The target is the glycosyltransferase subfamily 4-like N-terminal domain-containing protein from Roseivirga.

Target sequence: MKIVYLSDSALPSKRANSVHVMHMCNAFKALGHETVLFGLSGEKASAEKIMQWYGVNGFHIKLTSLRIPKLTLWWHAWNMLRGVKKLKTDVIFGRSLYGCYVLAKNGYKVCLETHDPINALTKKQREIFIKLLKSPNLIGIVVISEALKNIILSQTELISEDRVFVAHDGATIQSFTDSDIASYPWPNSKNERLQIGYVGTISQGRGIELIVELAKMLGQLDFHIIGGRKEDLVKIGLVDTGSLENLFFHGFVSPKEAALARKRCDVLLAPYQENVTLKSGKNTAKYMSPLKVFEYMEAGKAIIASDLPVLREVLTDGENCILIAPTSISDWVKEIVSLSENNTLRQALGGKASQSLHMNYTWEKRAERILAFINEQLEKQ

Starting minibinder sequence: FYDLFDEDEYATFLRLVDEEEDYVASGNKKKAKKTAKKLQKMFRKKLPDVEPFDDDEYDAYLR

Here is the predicted structure of the unmutated complex.
């Protein structure tokens, strides 16, 4: 089939949305589909350099370079329409709201993917979203969690449950040798202590404060924050954490370095808090599908994560992870100590997490399920 | 099947895009803003869903 992907992501970019889009397009190509991605220009680079930056290949990229606020997205949507008119396209799918709207208005069948509830959209975005929901050319929407599906269905009657498909996010399967993994610089390579990791940025709602407290309480274990520097703690209001000999900040790392670092850990922490973005009025903790969780599952390591309803959609306590209430530091201490003493359990949990990822949560599996939904909706037309 | 702009309108729009980019690159903020207003007006005439030009937002973009 010929697939057109509609994206408002800047390419290249360090943002998670661009990573998601590039891997989705690579997955459609890997399934044997001719794929054309419409995106925004990031830093100046050739299509070949952009693809090399993400570690993908074999699909086409068309970029819009206009940067005038608001007009850019409408001009981009128009460029998508002009591009699609020149193509014989079987499937039109993506995360561009304005692109989907403009194409639907011009008679093209479209499927929109959204990561946000309706009330998290701007006034203009809500207006356009409602117009798109009323269009006979919107064949369905894809959302990233059952929680988000339920929220959207509670906010509008303009779309039925059978036109809303849940596709959780995913991860890339890594093929590293033991030598590759050993090449990642580890701050305490001669230490036989258990290595506890967090791989991600230092930002509010990610439970970095909890990790710092755990390091204070568990001096016999080594804790690693991979993706930020100690100086970055000011971003989350931690002024003076003192000197902790068992807490290591790795600084910023590449996607490849992050993947190697996950393999160097014995246990991976995902201590998401219940109130991720209180000041913005947008609490993503209730409907998110965080890439970190799938990346940890791919690493095949024991995962300790916050007991949040949205995480239970992919994580099962005692099977592929340990789930703990984010507010109960004593339970985090107990479970980390328990895991530190039980290598067989760590390996069993990690093995089940890896199995779940390989069976259900690769980008290719996600792409297959999305295309099956789209084709089913097109047949109902 | 039709385009949003006819051939002459499309050529005019692309020329103005190049001019706005040149004014931004040369630091001519007054002319850049005037050109951007014209671009948005042209587009909005064809697609009323497009927001009106916002002077403060464009000024922030130029900083």
């Amino acid at each position: 089939m010929k697939i057109v992907y509609l994206s408002d992501s800047a390419l290249p970019s360090k943002r998670a949305n661009s990573v998601h889009v590039m891997h989705m397009c690579n997955a459609f190509k890997a399934l044997g589909h001719e794929t054309v991605l419409f995106g925004l220009s990031g830093e100046k680079a050739s299509a070949e350099k952009i693809m090399q930056w993400y570690g993908v290949n074999g699909f086409h990229i068309k970029l819009t370079s206009l940067r005038i606020p608001k007009l850019t997205l409408w001009w981009h949507a128009w460029n998508m329409l002009r591009g699609v008119k020149k193509l014989k396209t079987d499937v039109i799918f993506g995360r561009s709201l304005y692109g989907c709207y403009v194409l639907a208005k011009n008679g093209y069948k479209v499927c929109l993917e959204t990561h946000d509830p309706i009330n998290a959209l701007t006034k203009k975005q809500r207006e356009i979203f409602i117009k798109l929901l009323k269009s006979p050319n919107l064949i369905g929407i894809v959302v990233i969690s059952e929680a988000l599906k339920n929220i959207i269905l509670s906010q509008t009657e303009l779309i039925s449950e059978d036109r809303v498909f849940v596709a959780h996010d995913g991860a890339t399967i890594q093929s590293f040798t033991d030598s590759d993994i050993a090449s990642y610089p580890w701050p305490n390579s001669k230490n036989e202590r258990l290595q506890i990791g967090y791989v991600g940025t230092i930002s509010q709602g990610r439970g970095i404060e909890l990790i710092v407290e755990l390091a204070k309480m568990l001096g016999q274990l080594d804790f690693h924050i991979i993706g930020g520097r100690k100086e970055d703690l000011v971003k989350i209001g931690l002024v003076d954490t003192g000197s902790l000999e068992n807490l290591f900040f790795h600084g910023f790392v590449s996607p490849k370095e992050a993947a190697l670092a996950r393999k160097r850990c014995d246990v991976l922490l995902a201590p998401y808090q219940e109130n991720v973005t209180l000041k913005s009025g947008k609490n993503t903790a209730k409907y998110m599908s965080p890439l970190k969780v799938f990346e940890y599952m791919e690493a095949g390591k024991a995962i300790i994560a916050s007991d949040l309803p949205v995480l239970r959609e992919v994580l099962t306590d005692g099977e592929n992870c340990i789930l703990i209430a984010p507010t109960s530091i004593s339970d985090w201490v107990k479970e980390i100590v328990s895991l530190s003493e039980n290598n067989t359990l760590r390996q069993a949990l990690g093995g089940k997490a890896s199995q779940s990822l390989h069976m259900n949560y690769t980008w290719e599996k996600r792409a297959e399920r999305i295309l099956a939904f789209i084709n089913e909706q097109l047949e109902k037309q | 099947f039709y385009d949003l702009f006819d051939e002459d309108e499309y050529a005019t729009f692309l020329r103005l895009v190049d001019e706005e980019e040149d004014y931004v690159a040369s630091g001519n903020k007054k002319k850049a803003k005037k050109t951007a207003k014209k671009l948005q007006k042209m587009f909005r005439k064809k697609l009323p869903d497009v927001e009106p030009f916002d002077d403060d937002e464009y000024d922030a973009y130029l900083r």

All structures here are predicted, and the binding outcomes are computed from them, not measured.

The first candidate has tyrosine in place of both Phe13 and Glu21, in the binder's first helix. Predicted binding is greatly reduced. Phe13 originally rests against target Trp75, while Glu21 only grazes target Ser65. The candidate cannot be placed reliably on the target, so contacts cannot show which mutation is responsible.

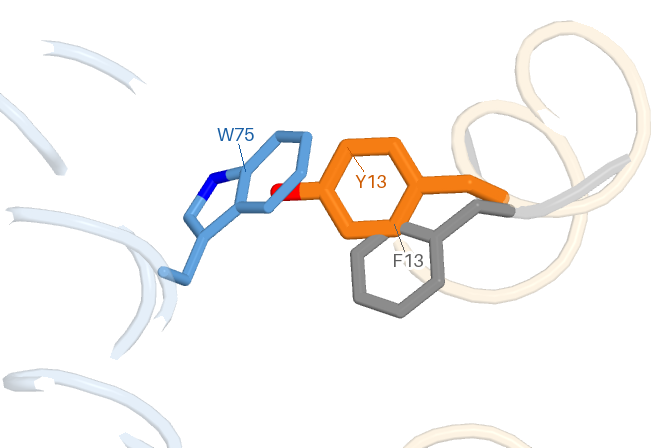
Tyrosine in place of Phe13, overlaid on the earlier design's pose near target Trp75, with the old side chain gray, the new one orange and the target blue. Here and below, any dashes link polar atoms that lie close in one sampled model; a bond that most other predictions lack is treated as absent in the text.

Again from the starting design, alanine goes in place of Leu39 in the second helix and tryptophan in place of Tyr61 in the third. The prediction is that binding goes down. Trp61 keeps the tyrosine's contacts with target Arg67 and Pro69, reaches Ile68 and hydrogen-bonds to the Arg67 backbone. However, Ala39 loses the leucine's light touch on target Ile68, and binder Tyr58 leaves that residue too. Such losses may outweigh the gains.

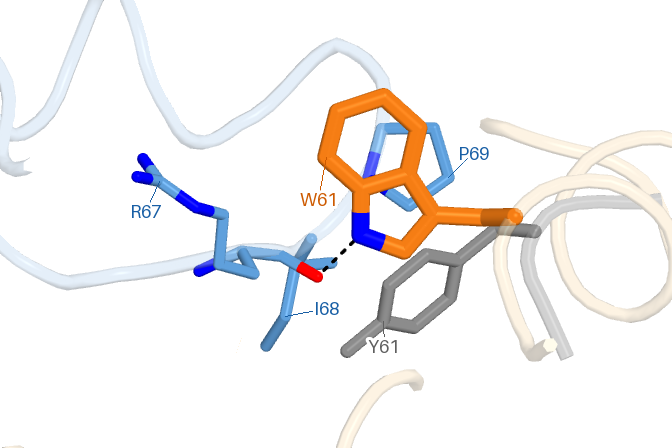
Tryptophan in place of Tyr61, with target Arg67, Ile68 and Pro69.

With threonine in place of Val17 and aspartate in place of Leu47, the binder's modelled engagement likely intensifies. Thr17 touches target Leu66 just as valine does. At loop position 47, a nonpolar contact with target Trp74 gives way to a hydrogen bond with Trp78 and a salt bridge with Lys105. That polar pairing plausibly explains the gain, though neither mutation is tested alone. Both carry forward in the best design so far.

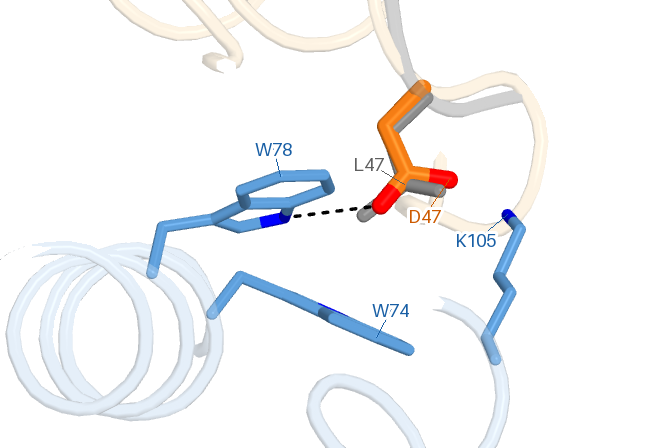
Aspartate in place of Leu47, with target Trp74, Trp78 and Lys105.

Predicted binding with aspartate in place of Tyr2, in the binder's opening loop, is essentially unchanged. A backbone hydrogen bond to target Lys85 gives way to glancing contact with Lys85 and Asn106, suggesting that the bond contributes little. Tyr2 stays.

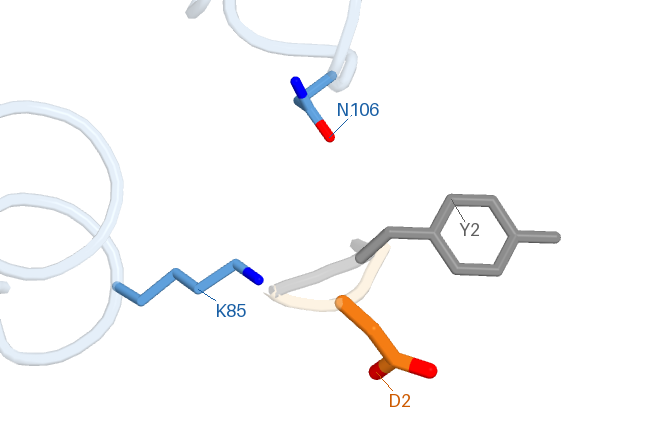
Aspartate in place of Tyr2, with target Lys85 and Asn106.

For tryptophan in place of Tyr2 and glutamine in place of Phe13, the computed call is that binding is sharply down. Trp2 only brushes target Lys85, without the backbone hydrogen bond. Gln13 still meets target Trp75, but binder Phe5 loses that residue and binder Phe43 loses target Trp74. A polar amide may support this aromatic cluster poorly, although either mutation could contribute.

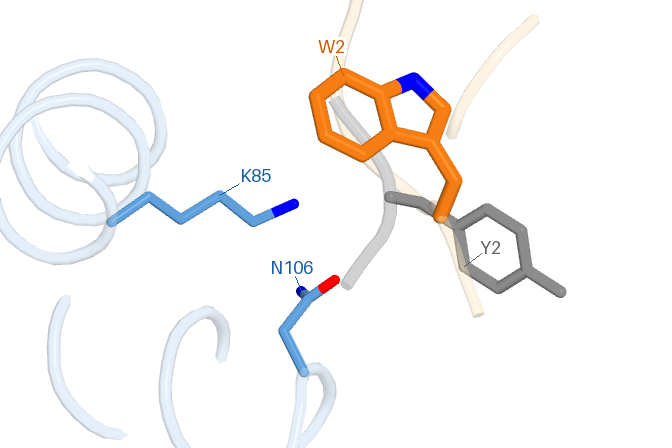
Tryptophan in place of Tyr2, with target Lys85 and Asn106.

The next candidate has arginine in place of Tyr10, in the first helix, and methionine in place of Asp47. Its modelled engagement likely fades a great deal. Tyr10 lies against target Trp75 and Arg82, whereas Arg10 loses that packing and brings a positive charge near Arg82. Met47 touches target Trp78 but gives up the hydrogen bond to it and the salt bridge to Lys105. Either change could be costly.

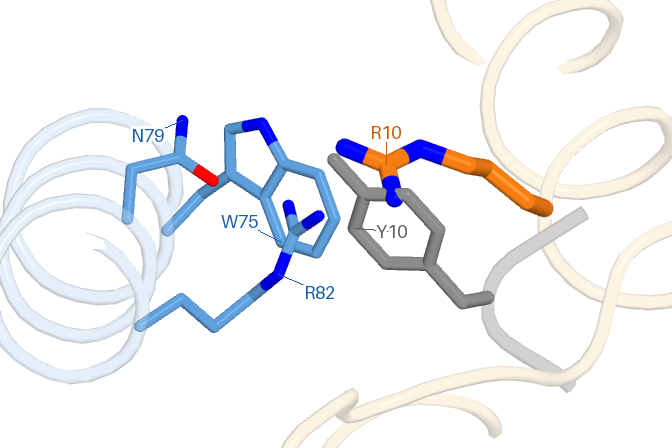
Arginine in place of Tyr10, with target Trp75, Asn79 and Arg82.

With tyrosine in place of Phe13 as the only mutation, predicted binding is greatly reduced. Tyr13 stays against target Trp75 and even hydrogen-bonds to it, but binder Tyr10 loses target Arg82 and binder Phe43 loses target Trp74. The added hydroxyl seems to disturb the surrounding fit, so a new hydrogen bond need not mean a better interface.

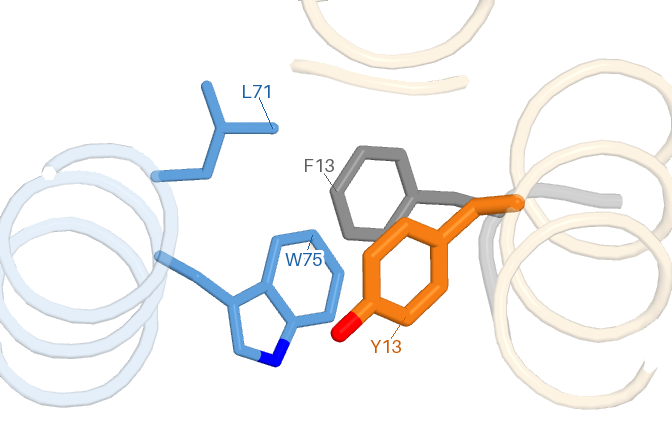
Tyrosine in place of Phe13, with target Leu71 and Trp75.

For arginine in place of Tyr10 and aspartate in place of Glu51, the prediction is that binding stays flat. The shorter Asp51 preserves the loop's contacts with target Lys70 and Lys124 and its hydrogen bond to Trp74. This time Arg10 lies against target Trp75 and Arg82 despite the like charge. That points to Met47 as the likelier cause of the earlier loss, without proving it. Neither mutation is kept.

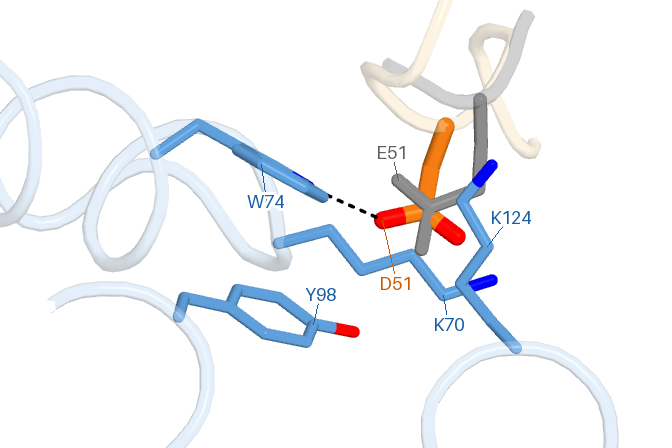
Aspartate in place of Glu51, with target Lys70, Trp74, Tyr98 and Lys124.

With valine in place of Phe43 and lysine in place of Tyr58, modelled engagement likely falls steeply. From the second helix, Phe43 spans target Leu71, Trp74, Trp75 and Trp78, while Tyr58 in the third covers target Ile68 and Pro69. No dependable bound arrangement emerges for the candidate. A small valine and a charged lysine presumably cannot replace those rings on such a nonpolar surface.

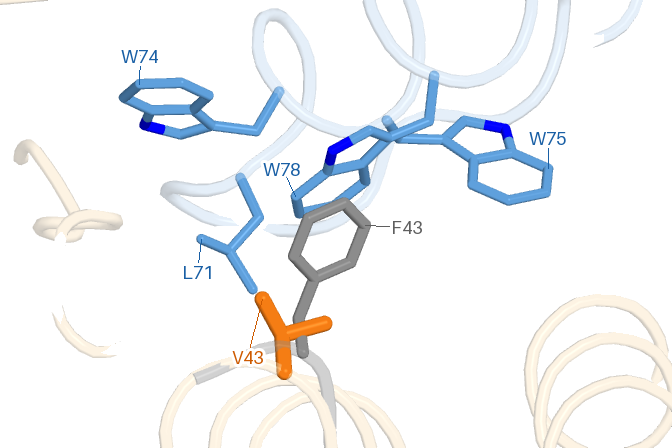
Valine in place of Phe43, with target Leu71, Trp74, Trp75 and Trp78.

Predicted binding with glutamine in place of Phe13, on its own, is much weaker. The ring that lies against target Trp75 is gone, and the binder's position becomes too uncertain to read contacts. Together with the tyrosine result, this suggests that position 13 tolerates polar groups poorly.

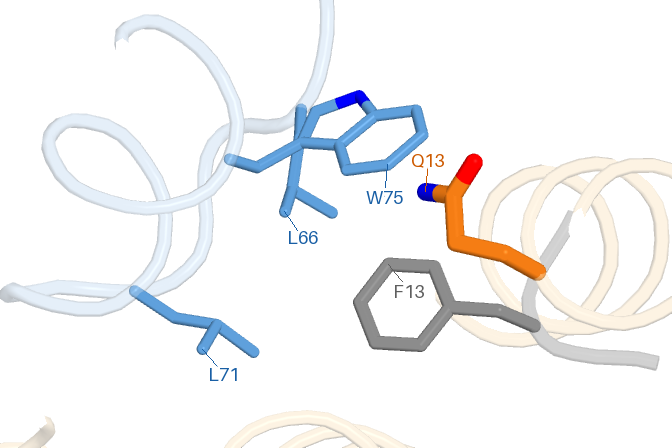
Glutamine in place of Phe13, with target Leu66, Leu71 and Trp75.

For valine in place of Leu39 and leucine in place of Gln40, computed binding is down. Both original second-helix residues only skim the target. Val39 now settles against target Ile68, while Leu40 remains at the edge of target Leu71. Farther off, binder Asp47 and Asp49 lose their salt bridges to target Lys105, so closer local packing may come at the loop's expense.

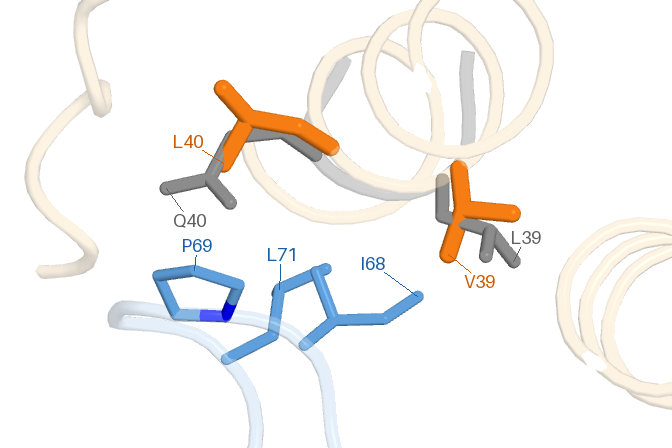
Valine in place of Leu39 and leucine in place of Gln40, with target Ile68, Pro69 and Leu71.

Glutamine in place of Tyr10 and leucine in place of Phe13 give a candidate whose modelled engagement likely fades markedly. Gln10 trades target Trp75 and Arg82 for Trp78. Leu13 touches target Trp75 and Trp78, but binder Phe5 loses its contact with Trp75. Being nonpolar may not be enough at position 13, though the mutation at position 10 clouds that inference.

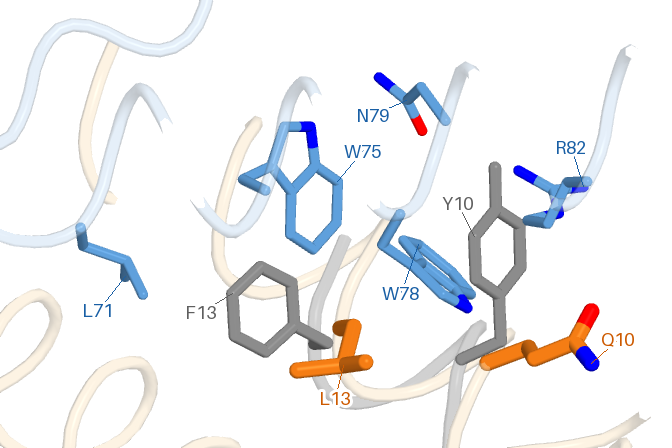
Glutamine in place of Tyr10 and leucine in place of Phe13, with target Trp75, Trp78 and Arg82.

Predicted binding with tryptophan in place of Ala36 and alanine in place of Leu39 is greatly reduced. Ala36 sits against target Ile68, and Leu39 lightly touches target Ile68 and Leu71. Tryptophan may be too bulky where a methyl group fits, but the candidate yields no trustworthy complex in which to check this.

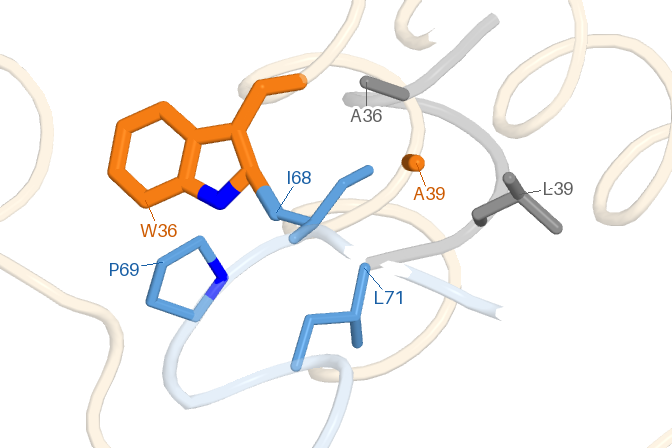
Tryptophan in place of Ala36 and alanine in place of Leu39, with target Ile68, Pro69 and Leu71.

For tyrosine in place of Glu21 and histidine in place of Tyr61, the prediction is that binding goes up. Position 21 has no lasting target contact before or after. His61 stays against target Arg67 and Pro69 and adds a hydrogen bond to the Arg67 backbone. Trp61 makes that bond too, so histidine's advantage may be making it without displacing binder Tyr58, though the accompanying mutations differ. Tyr21 and His61 both join the best design so far.

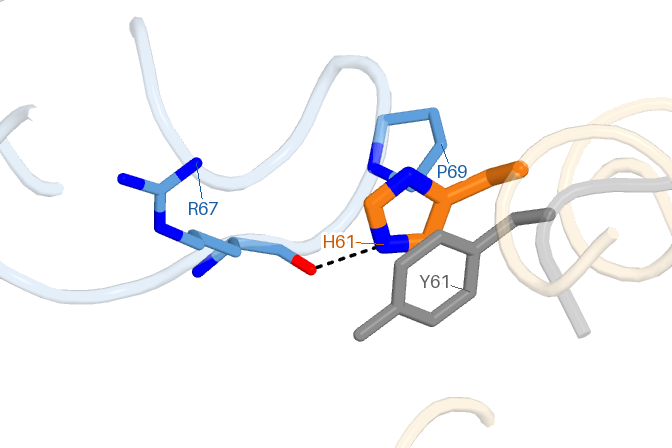
Histidine in place of Tyr61, with target Arg67 and Pro69.

With tyrosine in place of Val50, in the loop after the second helix, modelled engagement likely intensifies. Valine reaches only target Trp74, while the larger ring also covers Lys70 and Leu71. Nearby, binder Glu51 exchanges its hydrogen bond to target Trp74 for a salt bridge to Lys70, and binder Phe53 meets target Ile68. The broader coverage seems to outweigh some packing lost by binder Glu57. Tyr50 carries forward.

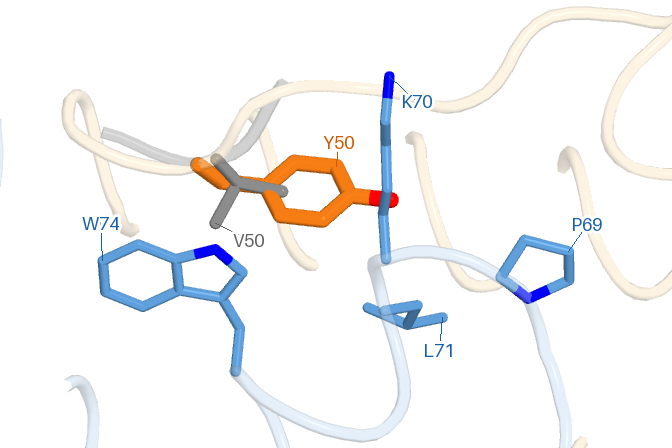
Tyrosine in place of Val50, with target Pro69, Lys70, Leu71 and Trp74.

Predicted binding with aspartate in place of both Tyr2 and Arg63 is about the same as for the best design so far. Asp2 gives up backbone hydrogen bonds to target Lys85 and Asn106 and merely grazes Trp78 and Lys85. Position 63, at the binder's tail, makes no consistent contact either way. Neither mutation is kept.

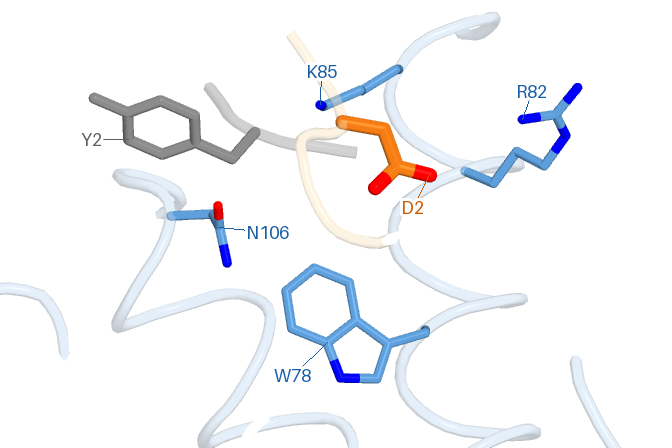
Aspartate in place of Tyr2, with target Trp78, Arg82, Lys85 and Asn106.

The best design overall carries Thr17, Tyr21, Asp47, Tyr50 and His61. It is predicted to bind far better than the starting design, with a confidently modelled interface.

Final sequence: FYDLFDEDEYATFLRLTDEEYDYVASGNKKKAKKTAKKLQKMFRKKDPDYEPFDDDEYDAHLR

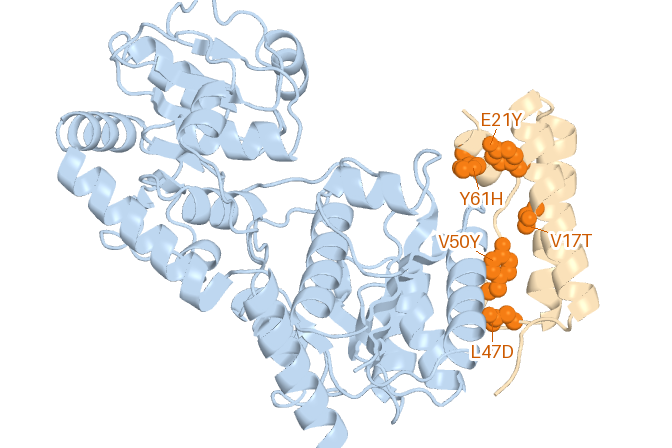
The whole final complex, with the target pale blue, the binder pale orange and the side chains that differ from the start as orange spheres.

The predictions favor a binder that covers target Leu71, Trp74, Trp75 and Trp78 with aromatic rings. Phenylalanine at binder position 13 and tyrosine at 50 have the clearest support, from single mutations, while Phe43 lies at the center of the patch. Around it, the predictions favor acidic side chains facing the target's lysines: binder Asp47 and Asp49 toward Lys105, Glu51 and Glu57 toward Lys70, and Asp3 toward Lys85. Along target Arg67 to Pro69, the preferred binder has a small residue at 36, aromatic rings at 53 and 58, and a compact hydrogen-bonding ring at 61.

The clearest thing to avoid is a polar group at position 13. Paired mutations also argue, less directly, against shrinking Phe43 or Leu39, enlarging Ala36, putting lysine at 58 or removing the charge at 47. Aspartate at positions 2 and 63 makes little predicted difference. A new contact appears most useful when it leaves the aromatic cluster and the salt bridges to target Lys105 intact.